Tuning a nanobody against a DUF3126 family protein

The target, a DUF3126 family protein from Alphaproteobacteria: MNANETDKLQAYLQSKFSNTNIRLIRRPKADDSVEVMLANEFIGLVYKDDDEGEISYQFQMAIIEEDLG

The starting nanobody, numbered sequentially along its chain: QVQLQESGGGLVQAGGSLRLSCAASGNIYGILSMGWYRQAPGKERELVASITSGGIIKYADSVKGRFTISRDNAKNTVYLQMNSLKPEDTAVYYCAAKQFVPPGPGYPYAYVKSYWGQGTQVTVSS

Predicted structure:
Amino acid sequence: MNANETDKLQAYLQSKFSNTNIRLIRRPKADDSVEVMLANEFIGLVYKDDDEGEISYQFQMAIIEEDLG
Amino acid sequence: QVQLQESGGGLVQAGGSLRLSCAASGNIYGILSMGWYRQAPGKERELVASITSGGIIKYADSVKGRFTISRDNAKNTVYLQMNSLKPEDTAVYYCAAKQFVPPGPGYPYAYVKSYWGQGTQVTVSS
Repeated sequence: MNANETDKLQAYLQSKFSNTNIRLIRRPKADDSVEVMLANEFIGLVYKDDDEGEISYQFQMAIIEEDLG
Repeated sequence: QVQLQESGGGLVQAGGSLRLSCAASGNIYGILSMGWYRQAPGKERELVASITSGGIIKYADSVKGRFTISRDNAKNTVYLQMNSLKPEDTAVYYCAAKQFVPPGPGYPYAYVKSYWGQGTQVTVSS
């Protein structure tokens, strides 16, 4: 996933959730995914799905029991 | 791909203190939580303390008020300050981490993977 795609996805998510503290961080060894940060908290990832040239993106949030209190 | 290195275990008299450290290295992105578990002879492994990426902290009832978990995000290290140690605290202490692993070829969805250190012995003599 390149920088231009990541910037567009970040802007989209910030607009969708009305939250400029949402940031996408590219990883050196993760070609098809980026980390989703809410301020300094890791909350999930965006995965790029390429099905024979049909591109879509999946936002996946991990919610672990420890976070529910 | 995530390596956890514990240190700080040992032998201590009852009422004493120890500080355990666990440094995470390798592919350390996407860490959801880090924490400490312990296993005494003949017992099941139990949670001692954990801290999540969002800052939620949990303690086992048996250690509340005596143990303190903390994290240094810059060093990817979690600490367990153990005060007022009792013989019942004698166990092998394991560092654990949970990582959110992205999808890829052969893995059609993200999943949570747990990593464990090798353990460090804590022995509290009466």

The site centers on target strands carrying Phe42, Gly44, Leu45 and Ala62, with Ile64 nearby. Acidic residues border this greasy patch: Glu35 on a strand, and Glu66 and Asp67 in a helix. All structures and outcomes here are computed predictions, untested by experiment. Each mutant is built on and compared with the best design so far, called the template.

We begin in the binder's CDR3 with alanine in place of Pro102, which rests on target Leu45, and isoleucine in place of Ala110, whose backbone hydrogen-bonds to target Gln60. The pair is predicted to hurt binding. Ala102 only grazes the target, while Ile110 leans on Gln60 without the hydrogen bond. Either loss could be responsible.

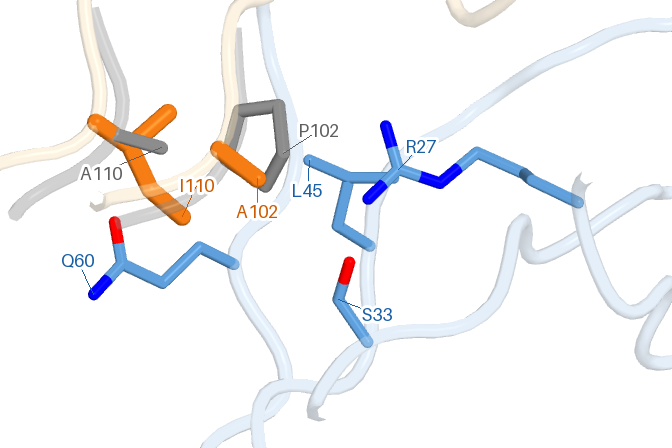
Ala102 and Ile110 near target Leu45 and Gln60, with old side chains gray, new ones orange and target residues blue. Here and below, any dashes link polar atoms that lie close in one sampled model; a bond that most other predictions lack is treated as absent in the text.

Next comes glycine in place of Pro102, the binder's contact with target Leu45. Relative to the template, predicted complex formation is about the same. Gly102 hardly reaches Leu45, so the proline's packing seems dispensable, which casts suspicion on Ile110 in the previous mutant.

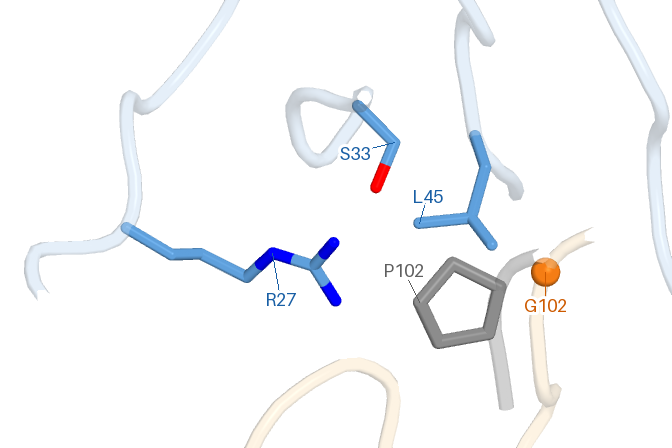
Glycine at binder position 102, with target Arg27, Ser33 and Leu45.

Another mutant has histidine in place of Thr52 in CDR2 and tyrosine in place of Phe100 in CDR3. The threonine sits against target Glu66 and hydrogen-bonds to Asp67, while the phenylalanine covers the greasy patch. With both installed, the binder is predicted to fall far below the template. No reliable pose emerges. A buried tyrosine hydroxyl or a crowded histidine could each be costly.

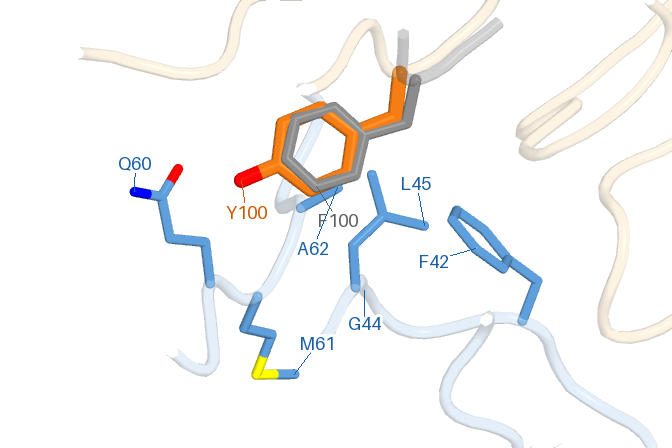
The Phe100-to-tyrosine substitution, with target Phe42, Gly44, Leu45 and Ala62.

Now we assess methionine in place of Ile31, a CDR1 residue that brushes target Phe42, and isoleucine in place of Thr52, the partner of target Asp67. The binder underperforms the template in the prediction. Met31 stays marginal, and Ile52 touches Glu66 but cannot hydrogen-bond to Asp67. Losing a hydroxyl beside the acidic helix is the likelier cause.

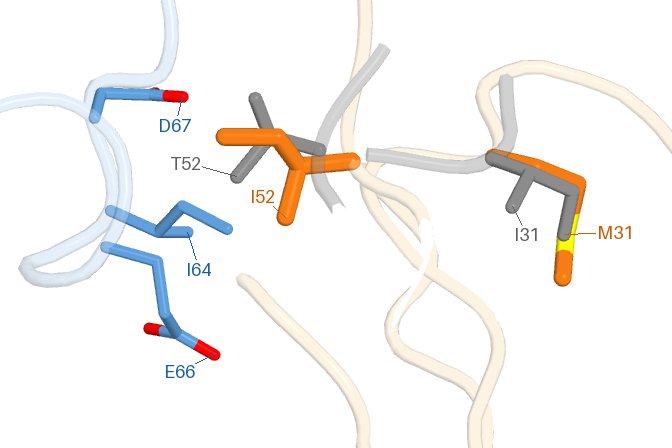
Ile52 and Met31 of the binder, with target Ile64, Glu66 and Asp67.

In CDR2, tyrosine goes in place of Ser53, which hydrogen-bonds to the backbone of target Phe42, and lysine in place of Ile56, at the fringe of target Glu66 and Asp67. Set against the template, this mutant is a weaker predicted binder. Tyr53 lies against target Met37, Glu41 and Phe42, and Lys56 meets Asp67 without forming a salt bridge. The added packing may not repay the lost hydrogen bond.

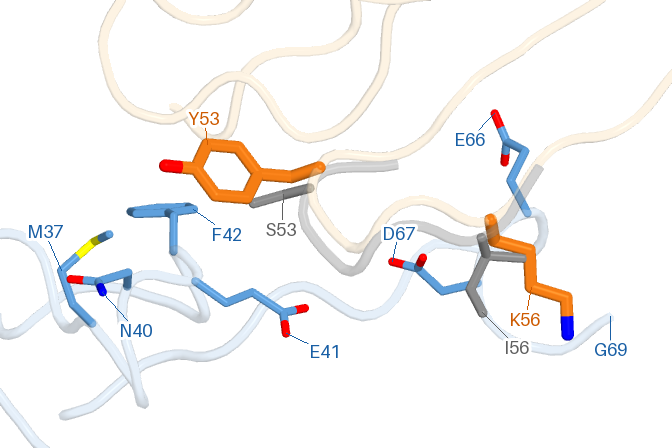
Tyr53 and Lys56 of the binder, with target Met37, Glu41, Phe42 and Asp67.

In CDR1, consider aspartate in place of Tyr29, which lies on target Arg27, Pro28 and Glu35, and leucine in place of Gly30, whose backbone bonds to Glu35. Predicted binding hardly changes. Asp29 forms a salt bridge with Arg27 but sits near the like-charged Glu35, and Leu30 trades the backbone bond for packing on Glu35 and Phe42. Elsewhere, binder Ser33 gains a hydrogen bond while Thr52 and Ser53 lose theirs. Gains and losses appear to cancel.

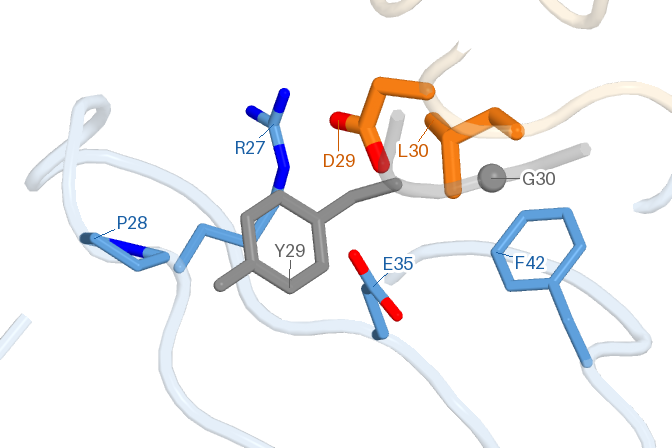
Asp29 and Leu30 of the binder, with target Arg27, Pro28, Glu35 and Phe42.

The binder's Leu32, in CDR1, nestles among target Phe42, Ala62 and Ile64. Relative to the template, tryptophan in place of Leu32 seems to strongly disfavor complex formation. The model cannot place the binder with confidence, probably because the double ring is too large for this space.

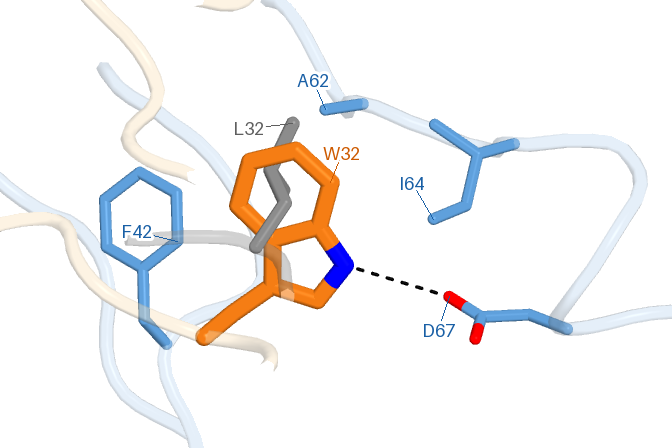
Tryptophan at binder position 32, with target Phe42, Ala62 and Ile64.

With isoleucine in place of Leu32, among those same neighbors, the binder is predicted to underperform the template. Ile32 still touches all of them, so the contacts do not explain the drop. Branching closer to the backbone may simply fit less well.

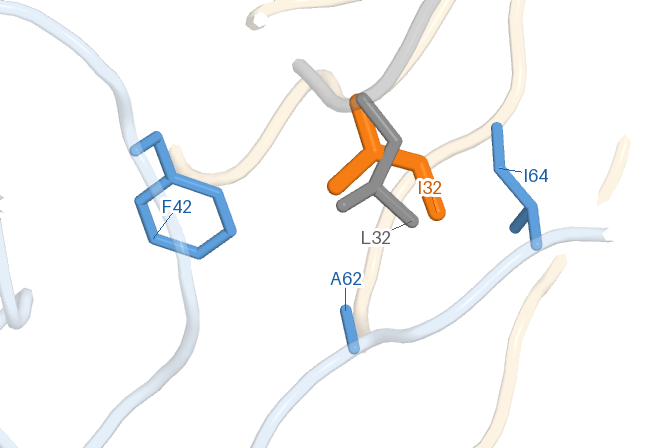
Isoleucine at binder position 32, with target Phe42, Ala62 and Ile64.

We next assess tyrosine in place of Gly30, the backbone partner of target Glu35, and arginine in place of Ser50, which skims target Glu66 from CDR2. The modelled binder performs like the template. Tyr30 hydrogen-bonds to target Arg27 and spreads over Glu35, Phe42 and Leu45, while Arg50 makes a salt bridge with Asp67. The binder also gains bonds to Glu66, but Gly30's bond and Thr52's hold on the helix disappear, perhaps offsetting the gains.

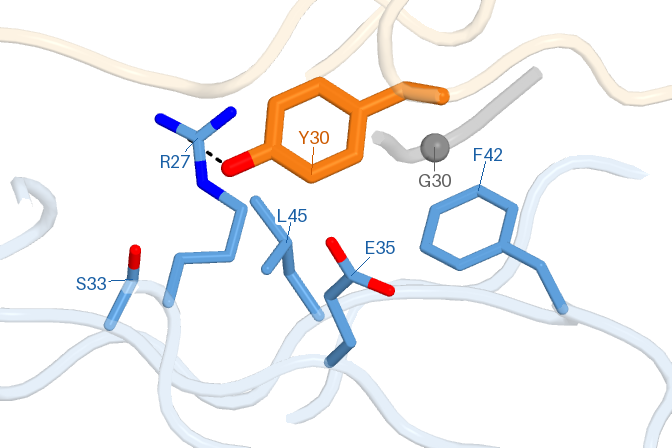
The Gly30-to-tyrosine substitution, with target Arg27, Glu35, Phe42 and Leu45.

Then there is leucine in place of Phe100, whose ring spans target Phe42, Gly44, Leu45, Gln60, Met61 and Ala62. This mutant is a stronger predicted binder and becomes the template. Leu100 keeps Phe42, Gly44, Leu45 and Ala62 but releases Gln60 and Met61, and binder Leu32 slips off Ala62. Lost contacts hardly explain a gain, but a smaller, more flexible side chain may settle onto the strands more comfortably.

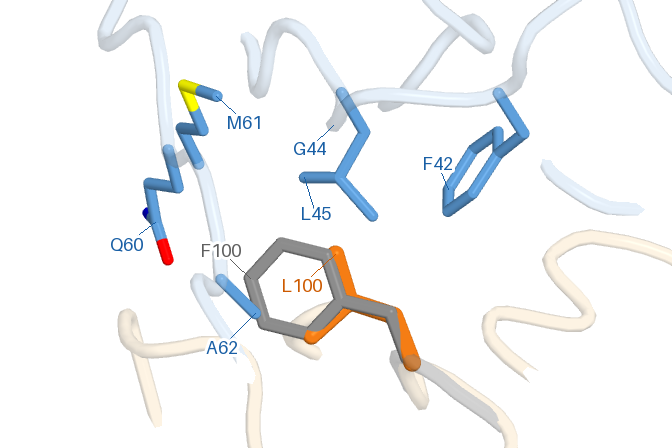
Leucine at binder position 100, with target Phe42, Gly44, Leu45 and Ala62.

On this template, take tyrosine in place of Gly30 alone, again replacing the backbone partner of target Glu35. It is predicted to hurt binding. Tyr30 packs against target Ala30, Glu35 and Phe42, but the backbone bond is gone, binder Tyr29 leaves Glu35, and Leu100 leaves Gly44. Bulk here seems to disturb neighboring contacts, a cost that Arg50 or the different template may have masked earlier.

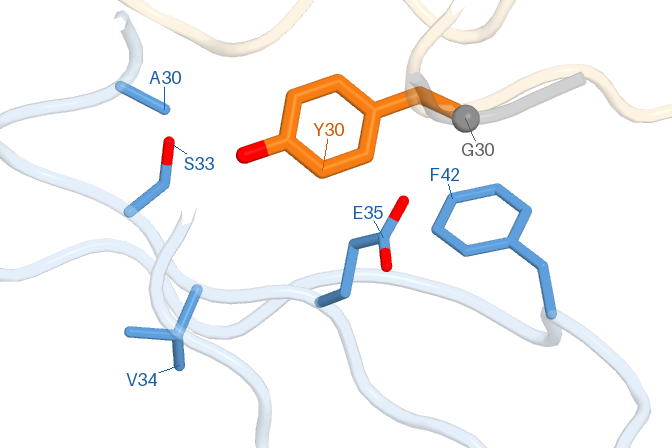
Tyrosine at binder position 30, with target Ala30, Glu35 and Phe42.

A broader mutant puts threonine in place of Gly30, serine in place of Leu32, asparagine in place of Thr52 and phenylalanine in place of Pro102. The originals meet target Glu35, the Phe42 and Ile64 pair, the acidic helix and, faintly, Leu45, respectively. Relative to the template, the set seems to sharply disfavor complex formation. No dependable pose results. Polar serine in Leu32's greasy niche is one plausible cause among several.

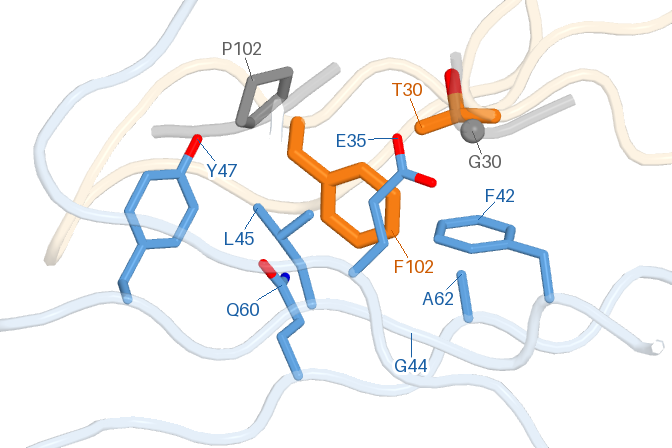
Phe102 and Thr30 of the binder, with target Glu35, Phe42, Leu45 and Tyr47.

Another combines phenylalanine in place of Tyr29, threonine in place of both Ser33 and Ile56, and aspartate in place of Pro103. Tyr29 lies on target Arg27 and Glu35, binder Ser33 and Ile56 skim target Glu66, and Pro103 sits on target Leu45 and Tyr47. With these installed, the binder is predicted to trail the template badly. Its placement is uncertain. A charge on Pro103's nonpolar perch looks unfavorable, though no substitution is isolated.

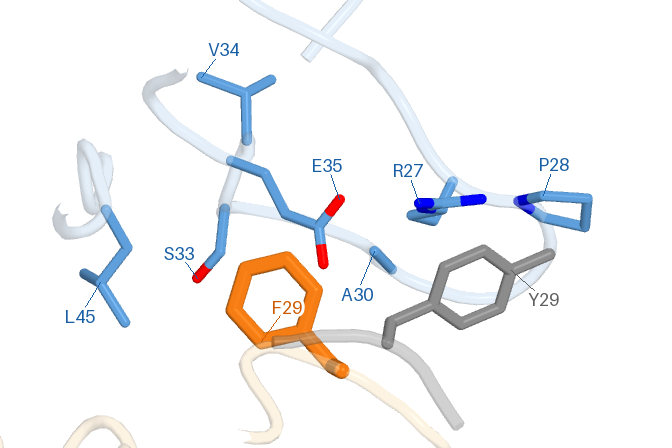
The Tyr29-to-phenylalanine substitution, with target Arg27, Pro28 and Glu35.

We also assess leucine in place of Ala110, which touches target Gln60 and bonds to it through the backbone. The binder underperforms the template in the prediction. Leu110 reaches target Leu45 and Gln60 but loses the hydrogen bond, just as isoleucine did. A larger side chain probably pushes the backbone out of position.

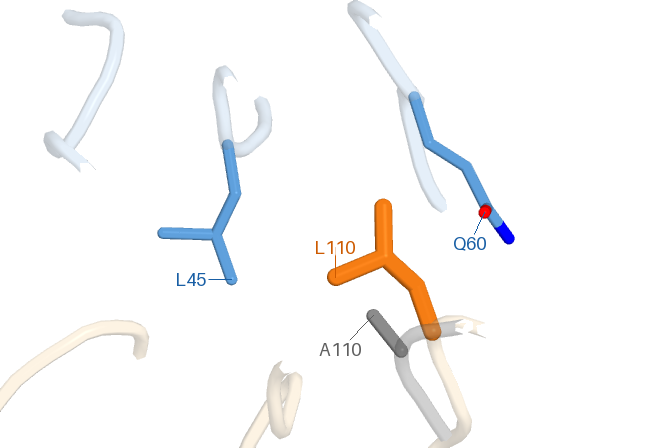
Leucine at binder position 110, with target Leu45 and Gln60.

Next are serine in place of Gly30, asparagine in place of Lys58, and glycine in place of both Pro102 and Pro105. Gly30 bonds to target Glu35, Pro102 only brushes the target, and the others make no lasting contact. This mutant is a stronger predicted binder and becomes the template. Ser30 keeps the backbone bond, adds a side-chain bond to Glu35 and touches Phe42. Asn58 bonds to the backbone of target Glu66, Gly102's backbone bonds to target Asp31, and Gly105 stays clear. Binder Ser33 and Ser50 also bond to Glu66. The richer polar network likely helps, though no single substitution can claim the credit.

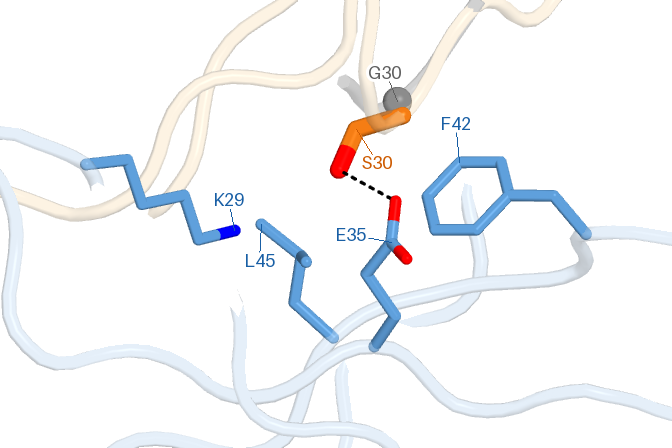
The Gly30-to-serine substitution, with target Lys29, Glu35, Phe42 and Leu45.

In CDR3, consider valine in place of Tyr111, which has no steady contact, and isoleucine in place of Val112, which grazes target Ala62. The pair is predicted to help binding and is kept. Val111 remains off the target, and Ile112 only brushes Ala62 and Ile64. These contacts explain little, and the benefit may lie in the loop's shape.

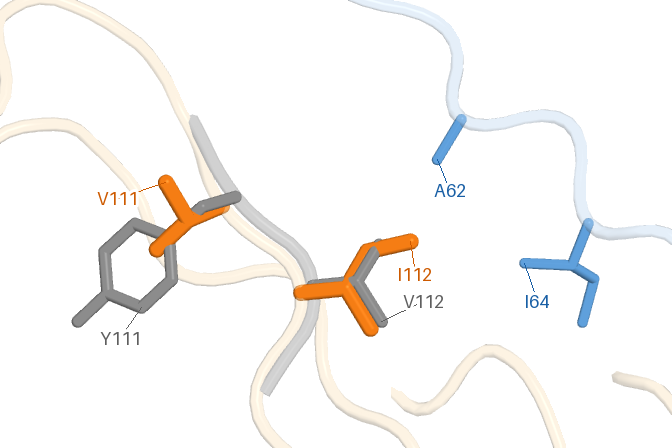
Ile112 and Val111 of the binder, with target Ala62 and Ile64.

That mutant is the best overall, predicted to bind far better than the starting nanobody and with a confidently modelled interface. It carries Ser30, Asn58, Leu100, Gly102, Gly105, Val111 and Ile112.

Its sequence: QVQLQESGGGLVQAGGSLRLSCAASGNIYSILSMGWYRQAPGKERELVASITSGGIINYADSVKGRFTISRDNAKNTVYLQMNSLKPEDTAVYYCAAKQLVGPGGGYPYAVIKSYWGQGTQVTVSS

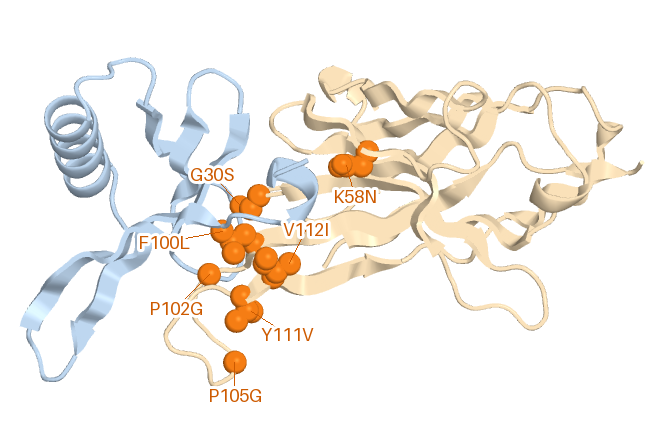
The final complex, with the target pale blue, the binder pale orange and side chains that differ from the start as orange spheres.

The predictions favor a binder with medium-sized nonpolar side chains at the center and small polar ones around them. Leucines at binder positions 32 and 100 cover target Phe42, Gly44, Leu45, Ala62 and Ile64, flanked by Tyr29 on target Arg27 and Pro103 on target Tyr47. The binder's Ser30 bonds to Glu35, its Ser53 bonds to the Phe42 backbone, and its Ser33, Ser50, Thr52, Asn58 and Lys98 hold the acidic helix. Small residues at binder positions 102 and 110 allow backbone bonds to target Asp31 and Gln60.

The predictions disfavor tryptophan or isoleucine at binder position 32, bulk at 110 and tyrosine alone at 30. Replacing Thr52 or Ser53 also looks risky, though both were changed only in combinations. On this target, extra packing gained at the cost of a hydrogen bond brings no predicted benefit.